Scientist: A tryptophan stands out at this site on ureidoglycolate hydrolase from Microbacteriaceae, on a strand just past an acidic loop.

The target sequence is: MTEAASTLVAEPVSAAAFSPFGEYFDLAAGGDRVVTTLGDGWTDRRSLTAVLQTPGHLGFTLGAATPFAVTGMERHQHTREVLLCAAEPVVVAVAATPRDAPAAADLRAFTLQPGDVIVLAEGIWHTACHGIGKQAHYYWMATADDSIADEWVLPTGGAVTVEAAA

The starting minibinder is: DKDREFFLRMKSALRTIKEKYMAAASGSLAVVEATAARGLASAQGVVQRYKDYMEENGVTNPLREDNLKKTAENLNKYIDSVVEYKRSQ

Backbone model:
């Protein structure tokens, strides 16, 4: 048998499912980690706590499309990373392992809808976000730190293709 | 400042090389092998451009230099792992 190929189907992001990888904020509906302000003709929701601890960059990336092969993952051991889609949903694959590379079995994938915000903890492996069946923009924030090298690895344990849910 | 902007451009150059290899990793072994040596040389070239910048402008920043060197080393390891993976298929 050749090295196994597998399909990883993204699940809706939620606080419970994402907790091994970092924080989740539901800015669309709110929750116990979100502060809601109701005004006349408007509503505001913000994270209860800061999402970064130091000055960071804000980026706006046009992601590729699902399905995608996980051919590279990166981690940031000195910064968290905030991820959220723009107008269209996106999919991201993540892994929580202290090893020098994640295995295919470590991977989970999540769909972010508008209003979903995830904050990857330091050291969490991740891919770029991808639009569902088409390119889609997303925003990211991470600390700018001149001392920390970028790190990219190929996951072990066979090829993984990430798909959006049907 | 200009020194940090140049450093960030060099980091972006390494990321661009990584993106070419990440895209190529979905392709054939022939594509990956044909481009691997160029990727490694390009990464070394980025590190050299930063060293040249420091010398030309009389700047010293060990943290930024170490960052670029380690990033290029990580990129080299990534390229090698992709080549090895494709050869094992």
């Amino acid at each position: 048998m050749t090295e196994a190929a597998s399909t990883l189907v993204a699940e809706p992001v939620s606080a419970a499912a994402f907790s091994p990888f970092g924080e989740y904020f539901d800015l669309a509906a709110g929750g116990d980690r979100v502060v809601t302000t109701l005004g006349d003709g408007w509503t505001d929701r913000r994270s209860l706590t800061a999402v970064l601890q130091t000055p960071g960059h804000l980026g706006f990336t046009l992601g590729a499309a699902t399905p995608f092969a996980v051919t590279g993952m990166e981690r940031h051991q000195h910064t968290r990373e905030v991820l959220l889609c723009a107008a269209e949903p996106v999919v991201v694959a993540v892994a929580a392992t202290p090893r020098d590379a994640p295995a295919a079995a470590d991977l989970r994938a999540f769909t972010l809808q508008p209003g979903d915000v995830i904050v990857l903890a330091e050291g969490i492996w991740h891919t770029a976000c991808h639009g569902i069946g088409k390119q889609a923009h997303y925003y990211w924030m991470a600390t700018a730190d001149d001392s920390i090298a970028d790190e990219w690895v190929l996951p072990t344990g066979g090829a993984v293709t990430v798909e959006a849910a049907a | 400042d200009k020194d940090r902007e140049f450093f960030l451009r060099m980091k972006s150059a390494l990321r661009t090389i990584k993106e070419k290899y990440m895209a190529a990793a979905s392709g054939s072994l022939a594509v990956v092998e044909a481009t691997a040596a160029r990727g490694l040389a390009s990464a070394q070239g980025v590190v050299q451009r930063y060293k040249d910048y420091m010398e030309e402008n009389g700047v010293t920043n060990p943290l930024r230099e170490d960052n670029l060197k380690k990033t290029a080393e990580n990129l080299n390891k990534y390229i090698d792992s992709v080549v090895e993976y494709k050869r094992s298929q």

How do they meet?

Colleague: Binder helices 1 and 3 lie against that tryptophan, target W152, and the loop around target D146 and D150. All structures and binding effects here come from a prediction model, not from laboratory measurement.

Scientist: What does V47L+L63I do?

Colleague: This candidate is a better predicted binder and becomes the parent. Binder position 47, in helix 2, has no lasting target contact either way. In helix 3, L63 touches target S147, while I63 also reaches D146, perhaps because it branches nearer the backbone. Some helix 1 contacts disappear, including binder R15's salt bridge to target D150.

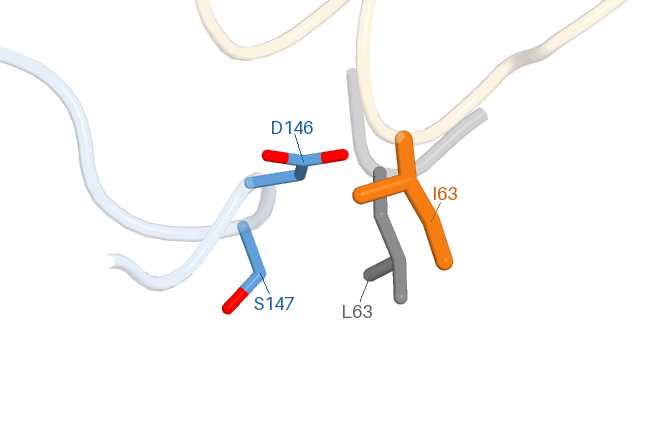
Binder swap L63I beside target D146 and S147, with the old side chain gray, the new one orange and target residues blue. Each close-up shows one of several predicted models, with close polar atoms joined by dashes; the text follows the consensus of the predictions, so the two can differ.

Scientist: And F7W, in helix 1?

Colleague: Predicted affinity falls sharply. Binder F7 rests against target D146, whereas tryptophan makes no stable contact. The larger ring may not fit beside the loop.

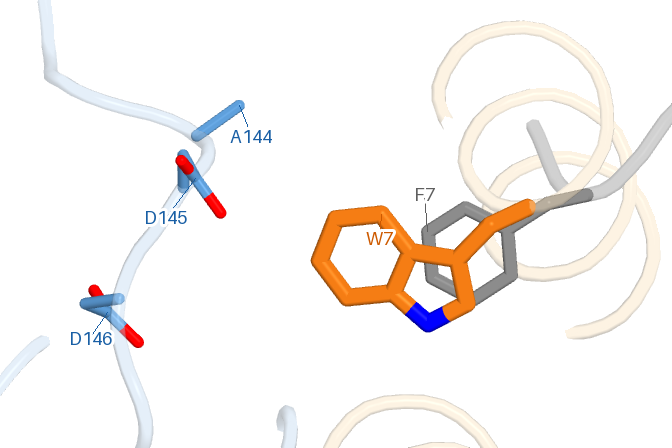
Binder swap F7W near target A144, D145 and D146.

Scientist: What about T71L+Y78I, in helix 3?

Colleague: It is far less likely to bind, by the model, which cannot place it reliably. In the parent, binder T71 hydrogen-bonds to the backbone of target D150. Binder Y78 does likewise with the target's own T71 and covers G72 and W152 through L154. Both swaps remove a hydroxyl, but their effects cannot be separated.

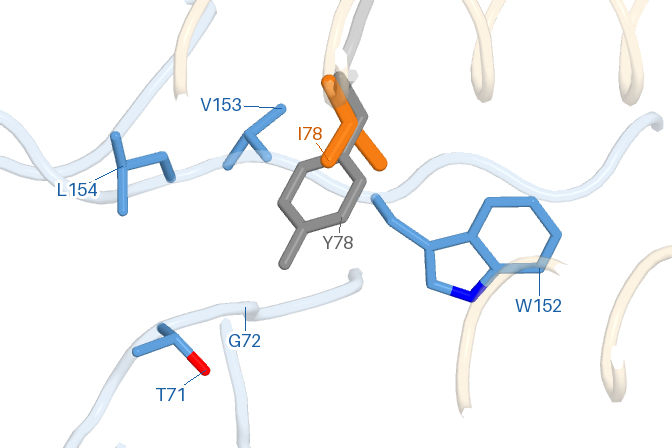
Binder swap Y78I, laid onto the parent's pose, with target T71, G72, W152, V153 and L154.

Scientist: Suppose we make I63L alone?

Colleague: The modelled interaction gets weaker. Leucine keeps target S147 but loses D146, although binder R4 packs more against that aspartate. Since L47 stays, this isolates a benefit from isoleucine.

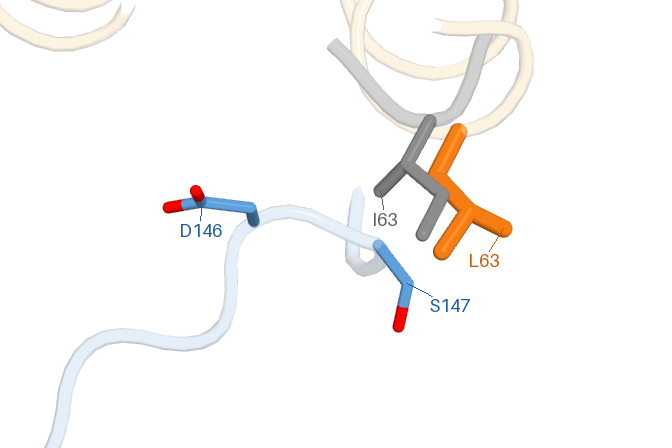
Binder swap I63L with target D146 and S147.

Scientist: How does R64S fare next door?

Colleague: It is predicted to impair binding greatly. Binder R64 lies against target D146 and forms a salt bridge with it. Short, neutral serine does neither, and binder I63 loses D146 too. R15 regains its bridge to target D150, which apparently cannot compensate.

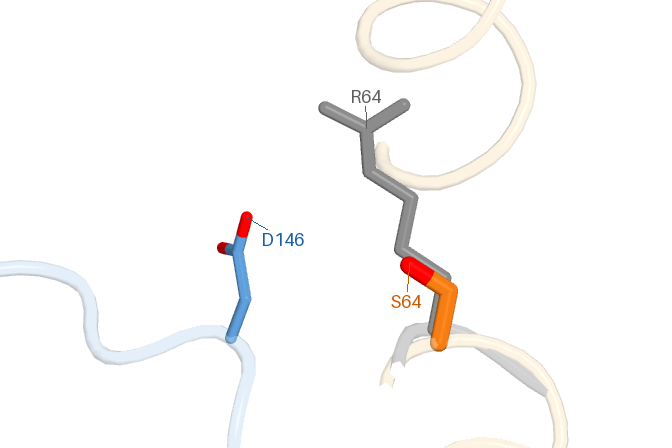
Binder swap R64S with target D146.

Scientist: And R15Y, in helix 1?

Colleague: That makes a poorer predicted binder. Arginine pairs with target E74 and leans on W152. Tyrosine keeps W152, touches D150 and hydrogen-bonds to E74, so the missing positive charge is the likely cost in this acidic patch.

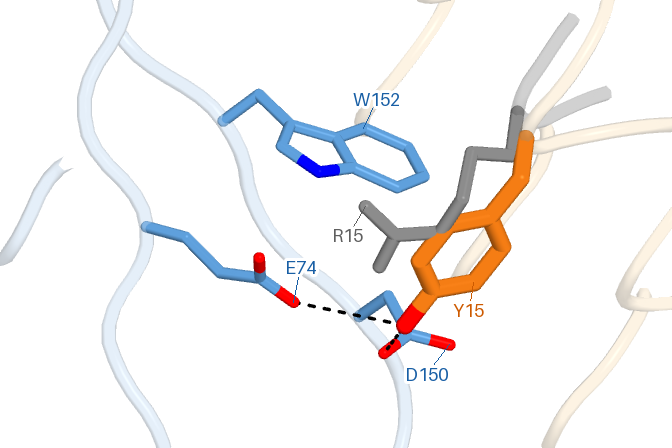
Binder swap R15Y with target E74, D150 and W152.

Scientist: What happens with R4N+S81V?

Colleague: The modelled interaction gets much weaker. In helix 1, asparagine gives up binder R4's salt bridge to target D146. In helix 3, valine packs against target L154, which serine only grazes. Either swap could be responsible.

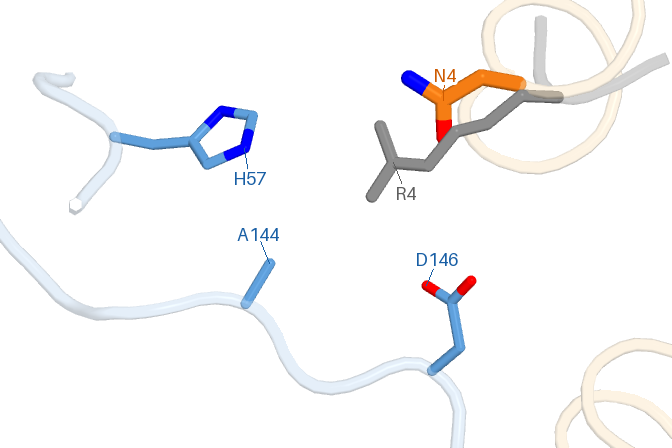
Binder swap R4N near target H57, A144 and D146.

Scientist: What about K18A, in helix 1?

Colleague: Predicted affinity rises, and this becomes the parent, carrying V47L+L63I+K18A. Alanine touches target W152, as lysine does. Binder R15 recovers its bridge to target D150, and binder M22 gains a backbone hydrogen bond with target T71. The smaller side chain may let the helix settle closer, though binder E19 now sits near the like charge of target E74.

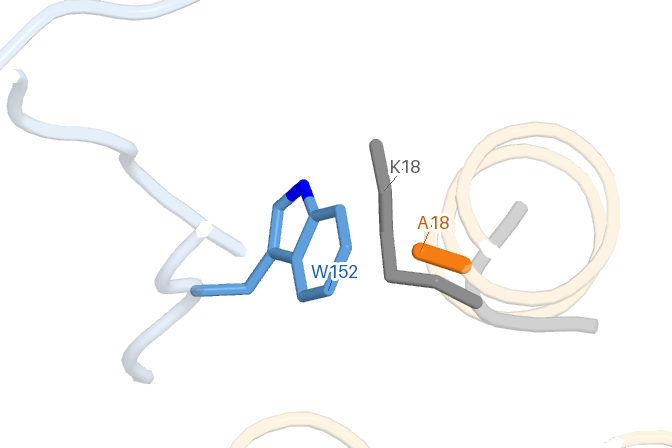
Binder swap K18A against target W152.

Scientist: And N67Y, in helix 3?

Colleague: By the model, binding is much less likely. Binder N67 hydrogen-bonds to the backbone of target D146 and I148. Tyrosine instead lies along the loop and bonds to D150. Binder K11 and R15 lose their bridges to D150, and K11 its bond to the I148 backbone. The ring probably disrupts a network that a small amide suits.

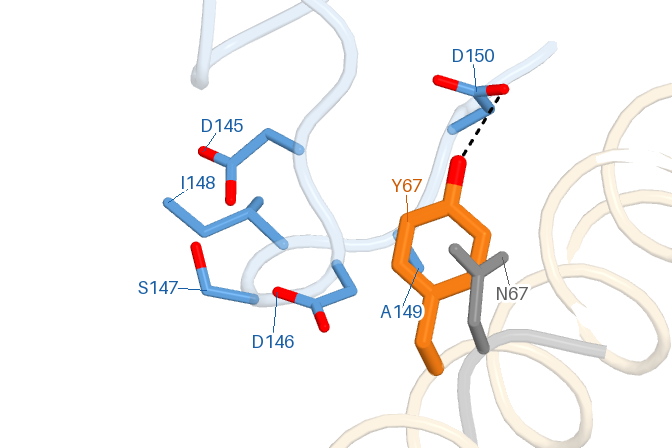
Binder swap N67Y along target residues D145 to D150.

Scientist: How does R4Y+Y85W compare?

Colleague: Predicted affinity stays about level, so the parent remains. Binder Y4 only brushes target H57, A144 and D146, while W85, late in helix 3, keeps tyrosine's contact with target L154. The R4 salt bridge thus looks dispensable here, unless W85 offsets its loss.

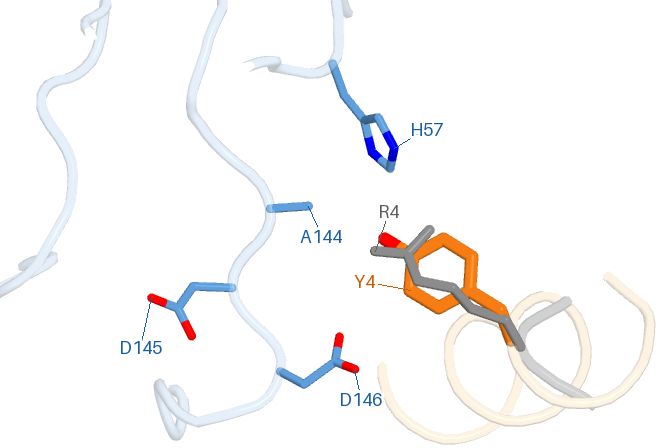
Binder swap R4Y near target H57, A144, D145 and D146.

Scientist: And Y85F?

Colleague: The modelled interaction is essentially unchanged, and the swap is not kept. Phenylalanine also rests on target L154, suggesting that the hydroxyl adds little.

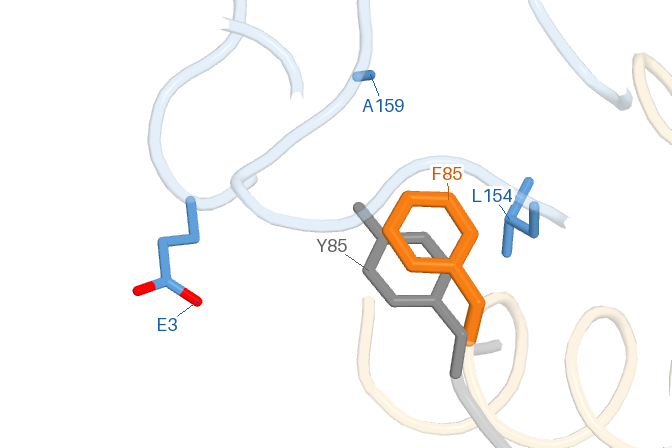
Binder swap Y85F with target E3, L154 and A159.

Scientist: What does K11I+I63K do?

Colleague: It is predicted to impair binding. In helix 1, isoleucine cannot make binder K11's bridge to target D150 or its bond to the I148 backbone. K63 keeps target S147 but loses D146, despite its complementary charge. Both losses could matter.

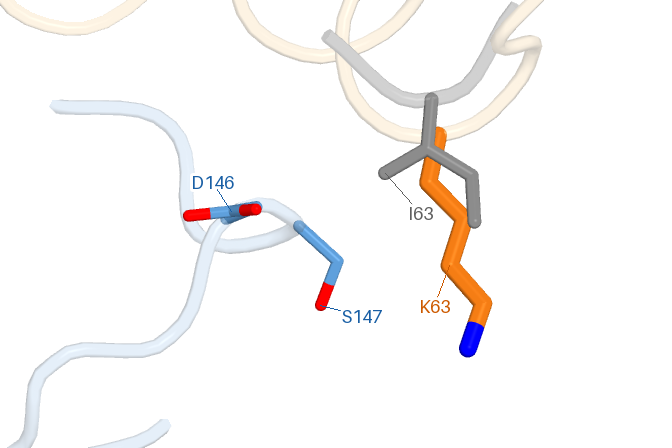
Binder swap I63K with target D146 and S147.

Scientist: And I63S+K70F, both in helix 3?

Colleague: This is a far poorer predicted binder, with no trustworthy placement. Serine shrinks the side chain that covers target D146 and S147, and phenylalanine puts a ring where binder K70 just skims target A149. Without a pose, contacts cannot explain the result.

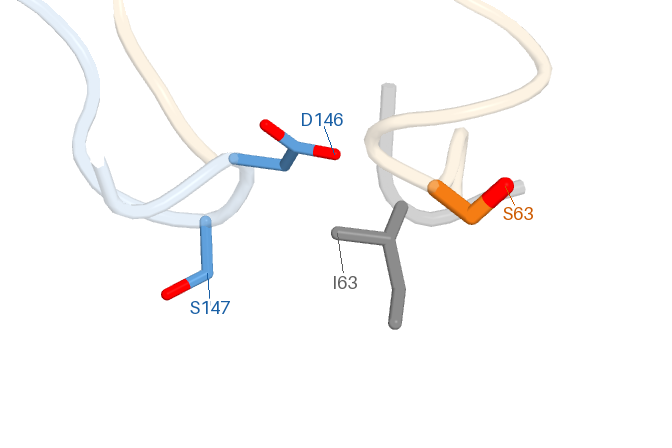
Binder swap I63S, laid onto the parent's pose, with target D146 and S147.

Scientist: What about I63L+Y78M?

Colleague: Predicted affinity falls steeply. Binder L63 hardly meets the loop. M78 keeps target W152 and V153 but loses G72, L154 and the hydrogen bond to target T71. I63L alone costs less on the earlier parent, so losing the tyrosine probably adds to the drop.

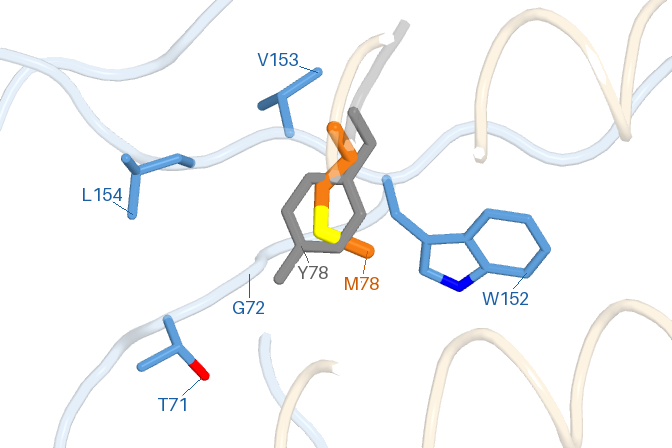
Binder swap Y78M with target T71, G72, W152, V153 and L154.

Scientist: And R4K+N67K?

Colleague: The modelled interaction becomes far weaker. Binder K4 scarcely reaches target D146. K67 touches target S147 and I148 without asparagine's backbone hydrogen bonds. Those bonds also vanish with N67Y, making them a plausible cause, though neither swap is isolated here.

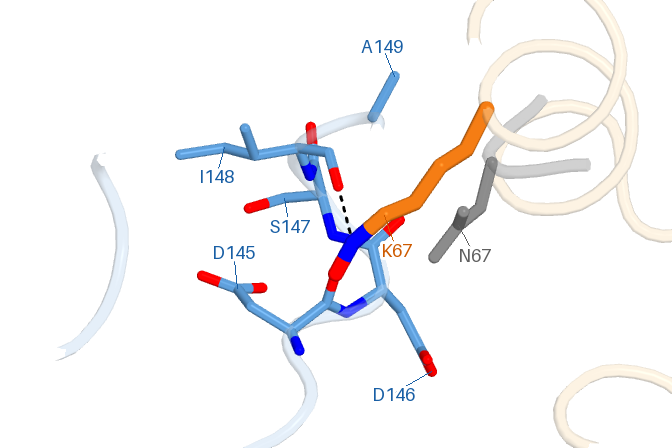
Binder swap N67K along target residues D145 to A149.

Scientist: Which design is best overall?

Colleague: The one carrying V47L+L63I+K18A, a better predicted binder than the start: DKDREFFLRMKSALRTIAEKYMAAASGSLAVVEATAARGLASAQGVLQRYKDYMEENGVTNPIREDNLKKTAENLNKYIDSVVEYKRSQ

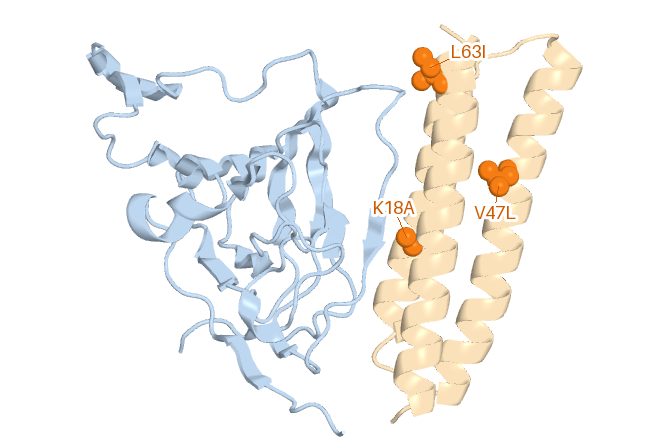
The whole final complex, with the target pale blue, the binder pale orange and side chains that differ from the start as orange spheres.

Scientist: So what does this target want?

Colleague: Around target D146, the predictions favor binder R64 for charge, F7 and I63 for close packing, and N67 for backbone hydrogen bonds. They favor positive R15 facing target E74 and D150, and small A18 against W152. Binder K11, T71 and Y78 also look worth keeping for their polar bonds, although they change only in paired swaps. Binder position 85 accepts various aromatic rings against target L154, while position 4 is unresolved. The predictions argue against bulkier residues at binder 7 or 67, leucine at 63, and removing the charge at 15 or 64.